Designing an antibody Fv against a bacterial RelE/StbE-family toxin

The target was a bacterial mRNA interferase of the RelE/StbE family, the toxin of a type II toxin-antitoxin system. The site lay mostly near its N-terminus, where an exposed strand runs beside helices that mix hydrophobic and basic side chains.

Target sequence: MVLFLTKTFQKNFQKLPKNIQTKVENSLRKIHLNPYTGKKLLGELEGEFSFRLGKYRIIYFIYREKNIWIETVRHRKDVYKKK

Starting Fv: VH: QVQLQESGAELVRPGASVKLSCKASGYTFTNFNINWVKQRPGQGLEWIGNIDPEDGETNYNQKFKDKATLTVDKSSNTAYIQLSSPTSEDSAVYYCTRSNGSQSYWGQGTTLTVSA VL: DIQLTQSPALMSASPGEKVTMTCSASSSAFFVYWYQQKPRSSPKPWIYLADFLVSGVPARFSGSGSGTSYSLTISSMEAEDAATYYCQQARIGSSTFGGGTKLELK

The two are predicted to dock like this:
Amino acid sequence: MVLFLTKTFQKNFQKLPKNIQTKVENSLRKIHLNPYTGKKLLGELEGEFSFRLGKYRIIYFIYREKNIWIETVRHRKDVYKKK
Amino acid sequence: QVQLQESGAELVRPGASVKLSCKASGYTFTNFNINWVKQRPGQGLEWIGNIDPEDGETNYNQKFKDKATLTVDKSSNTAYIQLSSPTSEDSAVYYCTRSNGSQSYWGQGTTLTVSA
Amino acid sequence: DIQLTQSPALMSASPGEKVTMTCSASSSAFFVYWYQQKPRSSPKPWIYLADFLVSGVPARFSGSGSGTSYSLTISSMEAEDAATYYCQQARIGSSTFGGGTKLELK
């Protein structure tokens, strides 16, 4: 299993409050250990997963069962926005 | 299959500007930043800076801000570092690296020797 | 910017000994990495996200830590583990390496 942190995720991460940054980093460890622990998304984000962290969501997808792409971390109200 | 192929060893005189290259393959070049790292003989690693190949945005270590210029050529998937006014302190191995967030890929290094 | 201080700068261990080296950050770090480097070779990625082993790294290696305190541990020293180890904190706007810990076989 290889975890990829996209440029978009890294930019979003830097803007988070420090206590949330710590929780996000711990959430990435959980996703790395069990990539299917997140909720499978539907509609425009079909094929992607959402890991819930309070009012935030970590959006990721799994490529070829080996590669986990962490695309972004967003407030839950922003998950389905185009960007 | 990610590969970063760096240019060959360089020997230059003080003050003669030099440009080193790093050709990327095995991934979409614009998806990840390219970082440059310096290592003087027998010494540790120093981060020089990085560049986003998508838009050319750069970040520099303040120590190297007036020494190094980072550029990319998207058409050839190649990153460059140009060193201005080289001195003997610039003699080092220069690595290009690409981090995928969980691990990094490193070029083989380019040895630069600046001698009078 | 953040400073990473590795301790000790130099250490030695006999085969079978447990080895622990540290990486201390001047402020909270995130996404800490470890590299192994042998003479005449480029640094090799070794540990990522503080505690995950890069593929092919022997299971006797482990990483731990968070915030300002990180460590790399070898549960039982082997001759091939003699190398210099670097920690790194990487951010999109900046990155910092520690000064390294040289581990020698006793």
């Amino acid at each position: 299993m290889v975890l990829f942190l996209t440029k978009t995720f890294q930019k979003n991460f830097q803007k988070l409050p420090k206590n949330i940054q710590t929780k996000v980093e711990n959430s990435l460890r959980k996703i790395h250990l069990n990539p299917y622990t997140g909720k499978k998304l539907l509609g425009e984000l079909e094929g992607e997963f959402s890991f819930r962290l309070g009012k935030y969501r970590i959006i990721y997808f799994i490529y070829r069962e080996k590669n986990i792409w962490i695309e972004t971390v967003r407030h839950r109200k922003d998950v389905y926005k185009k960007k | 299959q990610v590969q970063l192929q760096e240019s060959g060893a360089e020997l230059v005189r003080p003050g003669a500007s030099v440009k080193l290259s790093c050709k990327a393959s095995g991934y979409t070049f614009t998806n990840f930043n390219i970082n440059w790292v310096k290592q003087r003989p027998g010494q540790g690693l120093e981060w020089i800076g990085n560049i986003d190949p998508e838009d050319g945005e750069t970040n520099y270590n303040q120590k190297f801000k007036d020494k190094a210029t980072l550029t990319v050529d998207k058409s050839s998937n190649t990153a460059y570092i140009q060193l201005s006014s080289p001195t003997s302190e610039d003699s080092a191995v220069y690595y290009c690296t690409r981090s995928n967030g969980s691990q990094s890929y490193w070029g083989q290094g380019t040895t630069l020797t600046v001698s009078a | 910017d953040i400073q990473l201080t590795q301790s000790p700068a130099l250490m030695s261990a006999s085969p079978g000994e447990k080895v622990t080296m540290t990486c201390s950050a001047s402020s909270s770090a995130f996404f800490v990495y470890w590299y192994q480097q042998k003479p005449r070779s480029s640094p090799k990625p070794w540990i990522y996200l503080a505690d995950f082993l890069v593929s092919g790294v022997p299971a006797r290696f482990s990483g731990s830590g968070s915030g300002t305190s990180y460590s790399l541990t070898i549960s039982s020293m082997e001759a091939e583990d003699a190398a210099t180890y670097y920690c790194q904190q990487a951010r999109i706007g900046s990155s910092t390496f520690g000064g390294g810990t040289k581990l020698e076989l006793k």

Every structure and every effect on binding described here came from a prediction model, not a laboratory test. Numbering is sequential along each chain. Binder residues are labelled VH or VL, and unlabelled residues belong to the target.

At the start, VH CDR-H3 hydrogen-bonded to the strand at Leu3 and Leu5, while VH Asp52 and VH Glu54 formed salt bridges with Lys7. The light chain covered the helices, with VL Phe30 and VL Phe31 around Phe13, VL Phe52 near Leu33, and VL Ile92 beside Lys11. Each round mutated the incumbent, the best design so far, and was judged against it.

1. The binder was altered by VL F30S/F52H, and its predicted grip on the target loosened greatly. VL Phe30 had rested against Phe13, Gln21, Thr22 and Glu25, and VL Phe52 against Arg29, His32 and Leu33. The variant could not be placed reliably, so its contacts were unknown. Two smaller, more polar residues probably sacrificed too much hydrophobic surface.

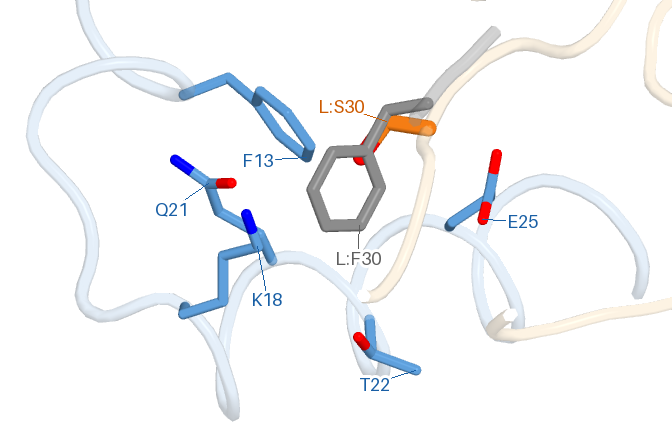
VL F30S beside Phe13, Gln21, Thr22 and Glu25, with the old side chain gray, the new one orange and the target's residues blue. These views use one predicted model apiece and draw its polar contacts as dashes; the text counts only contacts that most of the models share.

2. Computationally, the binder carrying VL F30R/D51W bound less favorably than the incumbent. VL Arg30 hydrogen-bonded to Thr22 and the Lys18 backbone but no longer covered Phe13. VL Trp51 leaned on Arg29 in place of a salt bridge, and the hydrogen bond from the VL Leu49 backbone to Arg29 disappeared. The new polar contacts apparently did not repay these losses.

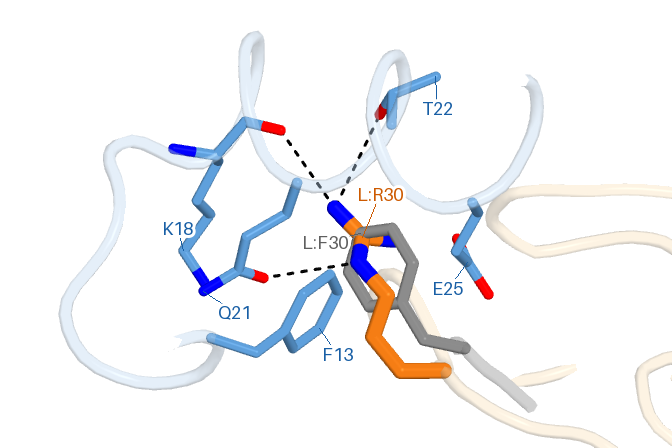
VL F30R with Phe13, Lys18, Gln21, Thr22 and Glu25.

3. Once VL S28D/L49K/F52W was introduced, the Fv was predicted to be a much weaker binder. No dependable pose emerged. An aspartate at VL 28 might have suited nearby Lys18, but VL Lys49 put a positive charge where the backbone had bonded to Arg29, and tryptophan may have been too bulky at VL 52.

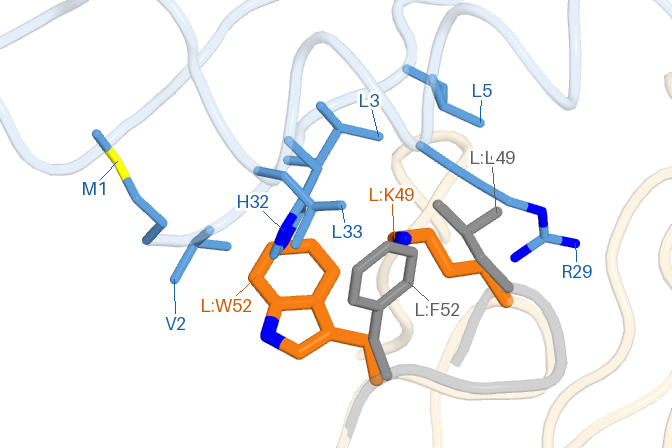
VL F52W and L49K laid onto the earlier design's pose, with Leu3, Leu5, Arg29, His32 and Leu33.

4. Our calculations indicated that VL L49S/F52L strongly disfavored complex formation. Again the binding mode was unresolved. Serine could in principle have kept the backbone bond to Arg29, so I suspected the side chains: both had shrunk, and leucine lacked the flat ring that had lain against Arg29 and His32.

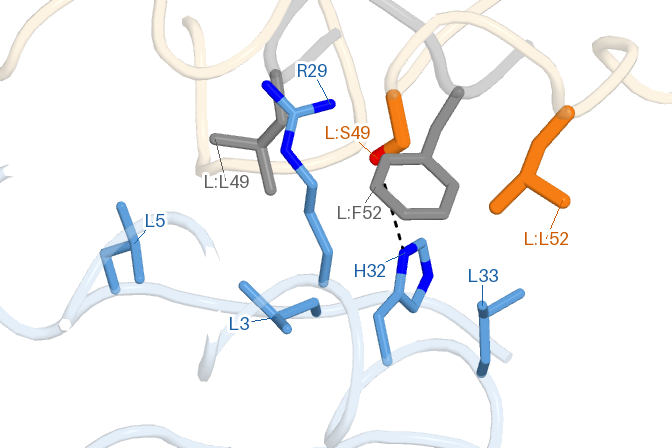
VL F52L and L49S near Leu3, Leu5, Arg29, His32 and Leu33.

5. Relative to the incumbent, VL F31R/D51E greatly weakened the predicted association. VL Phe31 had nestled among Leu5, Phe9, Phe13 and Leu28, a hydrophobic cluster ill suited to a charged arginine. That seemed a likelier cause than lengthening the acid facing Arg29, although the model gave no trustworthy pose to check.

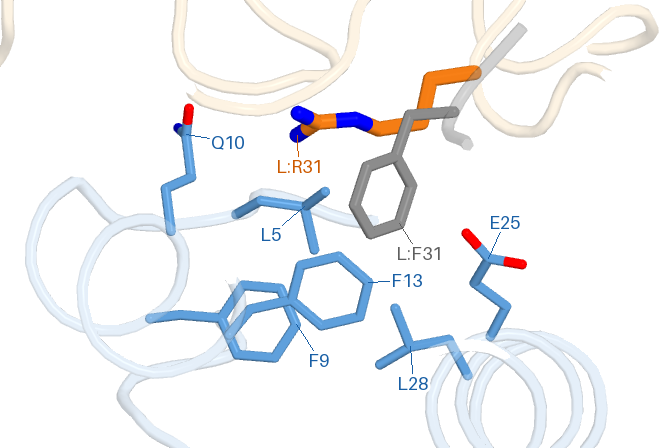
VL F31R among Leu5, Phe9, Phe13 and Leu28.

6. The binder was altered by VH N31D/N100S, which tightened its predicted grip, and this became the incumbent. VH Asp31 only grazed Lys7, as the asparagine had. VH Asn100 had touched Phe4 and paired backbone to backbone with Leu5. The serine instead offered its side chain to the Leu5 backbone, while VH Gln103 settled against Phe4. A smaller residue may have let the loop fit the strand better, though the added negative charge could also have helped.

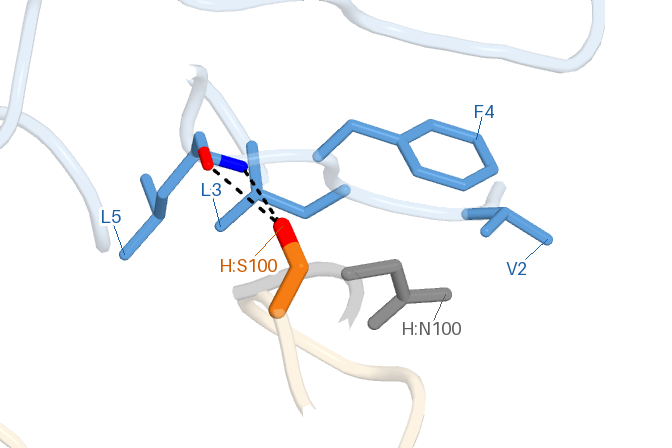
VH N100S beside Val2, Leu3, Phe4 and Leu5.

7. Computationally, the binder carrying VL I92L/G93T bound more favorably than the incumbent and replaced it. In CDR-L3, VL Leu92 kept the isoleucine's contact with Gln10 and Lys11 but released Gln14. VL Thr93 hydrogen-bonded to Gln14, where glycine had made no lasting contact. That bond plausibly contributed, and the gain came despite losing a salt bridge between VH Glu57 and Lys11.

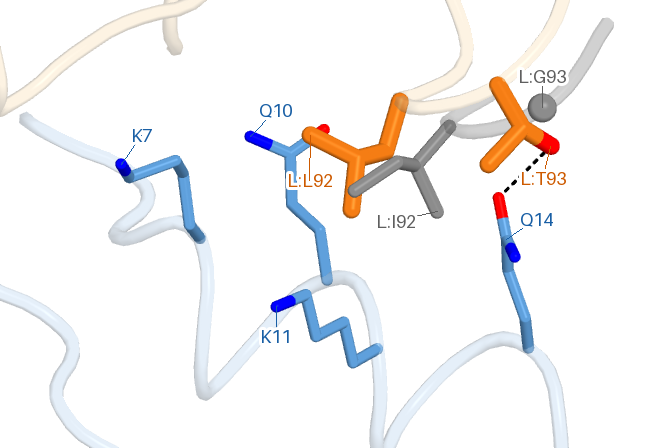
VL I92L and G93T with Lys7, Gln10, Lys11 and Gln14.

8. Once VH D31R/R98F was introduced, the Fv was predicted to be neither a tighter nor a weaker binder, so the incumbent stayed. VH Arg31 reached Trp69, which the aspartate had only brushed, while VH Phe98 lost the arginine's faint contact with Phe4. VH Ser100 took over Phe4 as VH Gln103 withdrew from the strand. Gains and losses seemed to cancel.

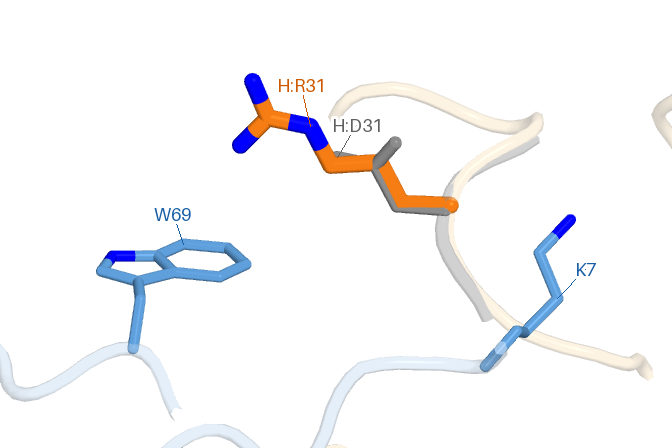
VH D31R near Lys7 and Trp69.

9. Our calculations indicated that VH D31Y/G101K strongly disfavored complex formation. The model found no convincing arrangement. VH Gly101 had sat near Leu3 and Leu5, in the middle of the loop bonded to the strand. A long, charged lysine there probably disturbed that fit, though the tyrosine's part could not be separated.

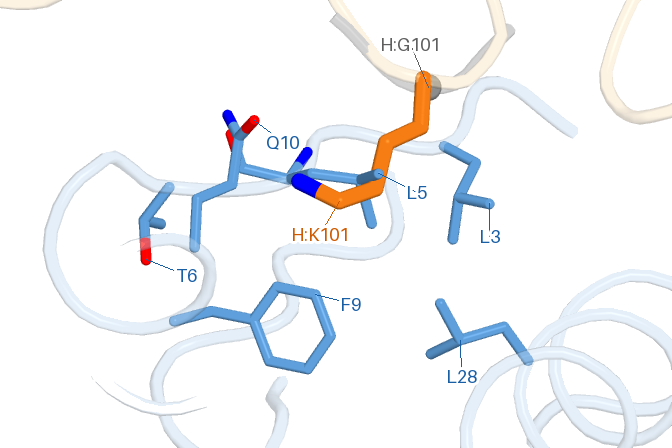
VH G101K laid onto the earlier design's pose, with Leu3, Leu5, Phe9 and Leu28.

10. Relative to the incumbent, VL S27D/L92A left the predicted association about the same, and it was not kept. VL Asp27 turned a glancing contact with Lys18 into a salt bridge, and VH Glu57 regained Lys11. VL Ala92 still touched Gln10 and Lys11, and its backbone bonded to Gln14. Exposed salt bridges often yield little because water competes for the charges, which may have applied here.

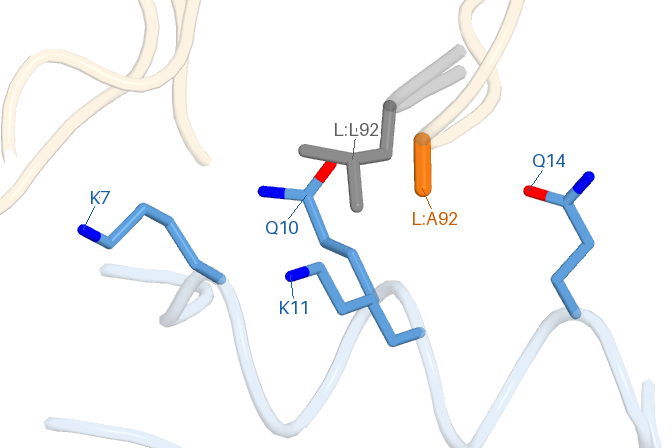
VL L92A with Lys7, Gln10, Lys11 and Gln14.

11. The binder was altered by VH S102P/VL L92M, and its predicted grip loosened sharply. VL Met92 extended its reach to Lys7 and Gln14. VH Pro102 touched Val2 and Leu3 but lost the serine's hydrogen bonds to the Leu3 backbone, and VH Ser100 lost its bond to Leu5. Proline has neither a backbone NH nor a hydroxyl, so broken strand pairing was the likely cause.

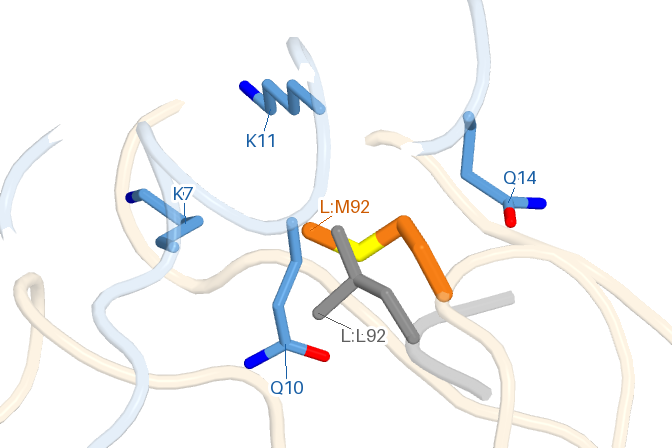
VL L92M with Lys7, Gln10, Lys11 and Gln14.

12. Computationally, the binder carrying VH F32D/VL F30M bound comparably to the incumbent, which remained in place. VH Asp32 kept Phe4 but gave up Trp69. VL Met30 held Phe13 and Gln21 while leaving Thr22 and Glu25, and VH Glu57 again paired with Lys11. Unlike arginine, flexible, nonpolar methionine seemed a workable substitute for the ring beside Phe13.

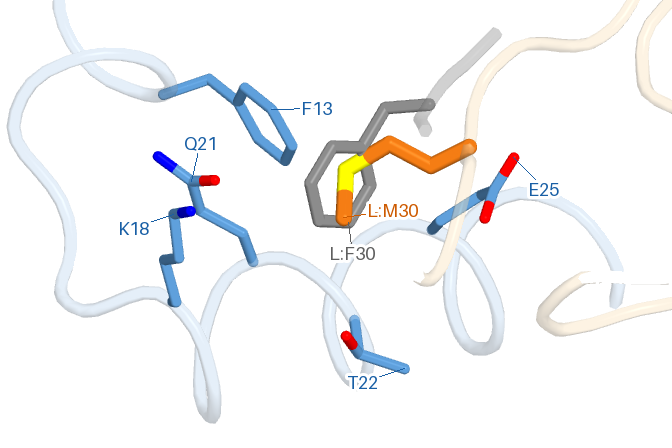
VL F30M with Phe13, Gln21, Thr22 and Glu25.

13. Once VL V32I/D51S/R91L was introduced, the Fv was predicted to be a tighter binder and became the incumbent. The contacts hardly explained it. VL Ile32 lost a marginal contact with Glu25, VL Ser51 surrendered the Arg29 salt bridge, and VL Leu91 merely skimmed Gln10 and Gln14, although VL Phe30 gained Lys18. Removing an arginine near a lysine-rich helix may have eased repulsion, but no mutation was tested alone.

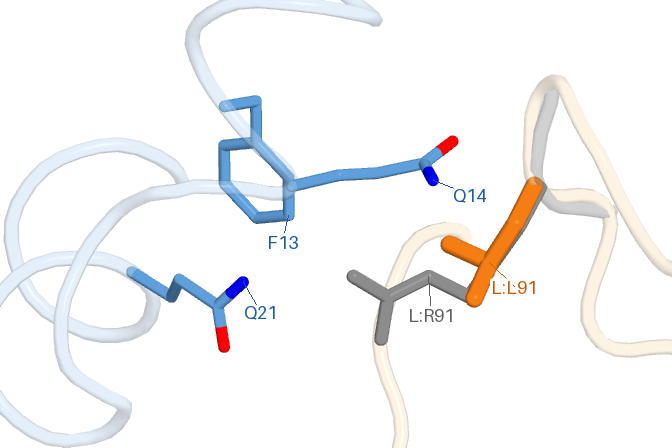
VL R91L near Phe13, Gln14 and Gln21.

14. Our calculations indicated that VL Y48F/F52Y/L92Y disfavored complex formation. Without its hydroxyl, the framework residue VL Phe48 lost the hydrogen bond to His32 and most of its contact there. VL Tyr52 kept Arg29 and His32 but not Leu33, while VL Tyr92 reproduced the leucine's contacts. The cost therefore seemed to lie around His32 and Leu33.

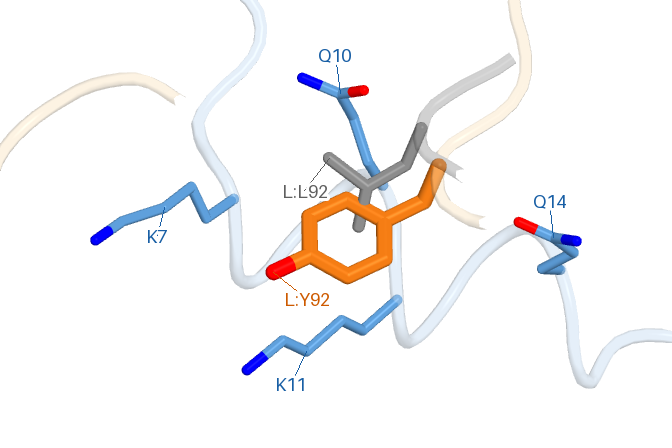
VL L92Y with Lys7, Gln10, Lys11 and Gln14.

15. Relative to the incumbent, VH Q103I/VL S27Q weakened the predicted association. VL Gln27 stayed as peripheral to Lys18 as the serine had been. The glutamine at VH 103 had spanned Val2 and Phe4, whereas isoleucine met only Val2, and VH Ser100 shifted its Leu5 bond from side chain to backbone. The branched residue perhaps fitted the strand less well, despite being more hydrophobic.

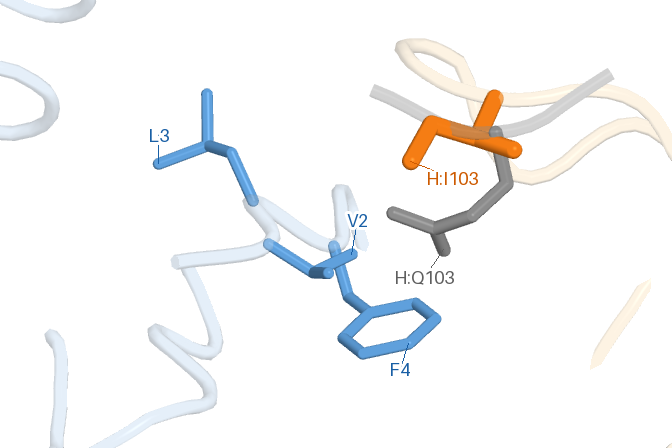
VH Q103I beside Val2, Leu3 and Phe4.

16. The binder was altered by VH F32Y/R98K/VL F30I, and its predicted grip loosened. VH Tyr32 kept Trp69 but left Phe4, and VH Lys98 made no steady contact. VL Ile30 retained Phe13, Gln21 and Glu25 but lost Lys18 and Thr22. Thinner coverage in both regions may have outweighed a new salt bridge between VH Asp52 and Lys11.

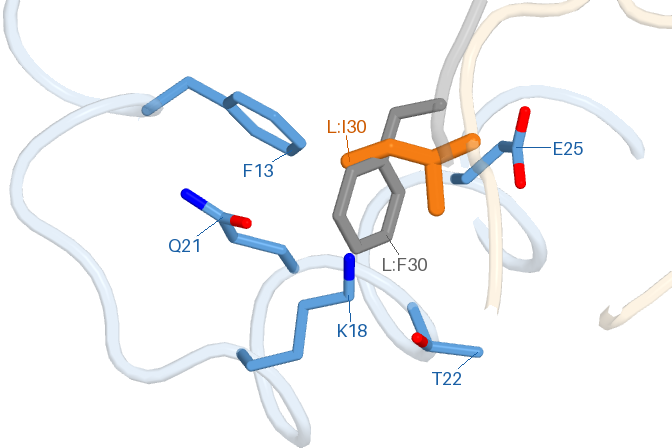
VL F30I with Phe13, Lys18, Gln21, Thr22 and Glu25.

17. Computationally, the binder carrying VH Q103F/VL A29W bound far less favorably than the incumbent. VL Trp29 found no stable partner, where alanine had just reached Glu25. VH Phe103 touched only Val2, and it and VH Phe32 both lost Phe4. The backbone pairing of VH Ser102 with Leu3 also broke, suggesting that the added bulk had shifted CDR-H3 along the strand.

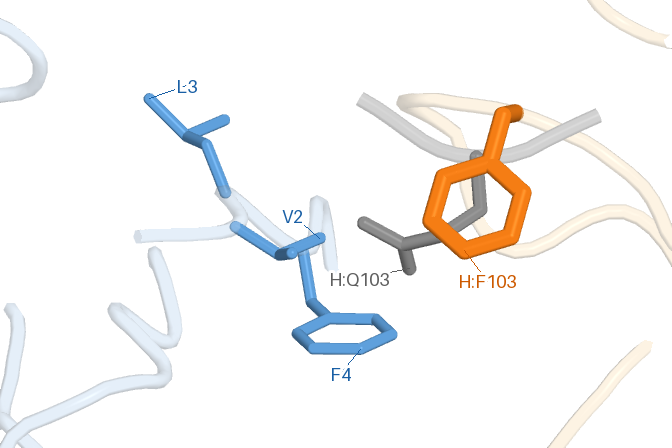
VH Q103F beside Val2, Leu3 and Phe4.

18. Once VH T30D/G101W was introduced, the Fv was predicted to be a much weaker binder. VH Asp30 preserved the backbone hydrogen bond to Lys7. VH Trp101 pressed against Leu3 and Leu5, but VH Ser100 lost its Leu5 bond, VH Gln103 lost Phe4, and VL Leu92 lost Lys7. As with lysine earlier, a large side chain here seemed to cost its neighbors their fit.

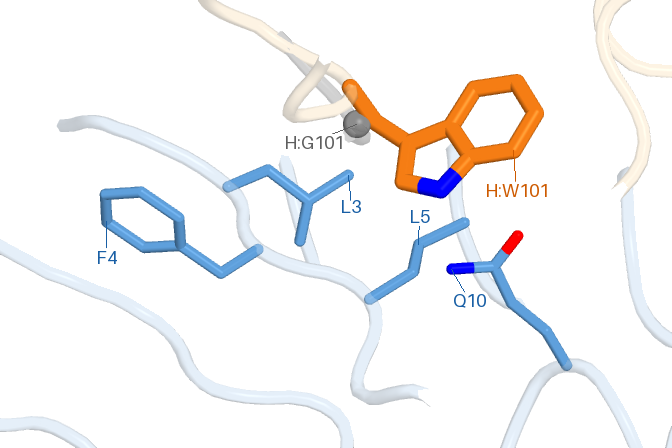
VH G101W with Leu3, Phe4, Leu5 and Gln10.

The best design was the one from round 13, carrying VH N31D/N100S and VL V32I/D51S/R91L/I92L/G93T. Its interface was modelled with confidence, and its predicted binding was far better than that of the starting Fv.

Final Fv: VH: QVQLQESGAELVRPGASVKLSCKASGYTFTDFNINWVKQRPGQGLEWIGNIDPEDGETNYNQKFKDKATLTVDKSSNTAYIQLSSPTSEDSAVYYCTRSSGSQSYWGQGTTLTVSA VL: DIQLTQSPALMSASPGEKVTMTCSASSSAFFIYWYQQKPRSSPKPWIYLASFLVSGVPARFSGSGSGTSYSLTISSMEAEDAATYYCQQALLTSSTFGGGTKLELK

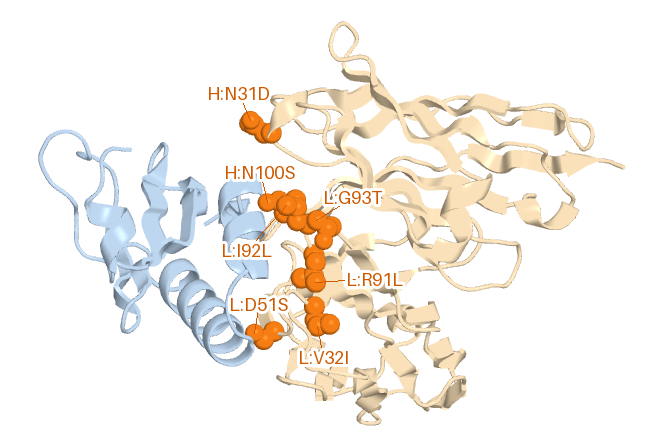
The final complex, with the target pale blue, the binder pale orange and side chains that differ from the start shown as orange spheres.

So what did this target want? Along the strand, the predictions favored a compact CDR-H3, with VH Ser100 and VH Ser102 bonding to the backbone of Leu5 and Leu3, glycine between them, and VH Gln103 over Val2 and Phe4. Nearby, VH Asp52 and VH Glu54 supplied acids for Lys7, and VH Phe32 covered Trp69.

On the helices, they favored hydrophobic VL Phe30 and VL Phe31 around Phe13, with methionine apparently tolerated at VL 30. They also favored VL Phe52 against Arg29, His32 and Leu33, and the hydroxyl of VL Tyr48 for His32. In CDR-L3, the preferred combination was leucine at VL 91 and 92, followed by a threonine bonding to Gln14.

The predictions argued against proline at VH 102, large residues at VH 101, hydrophobic replacements at VH 103, polar or charged residues at VL 30 and 31, and every substitute tried at VL 52. Extra salt bridges at the rim brought no clear gain. Since mutations always came in combination, each of these preferences remained an inference.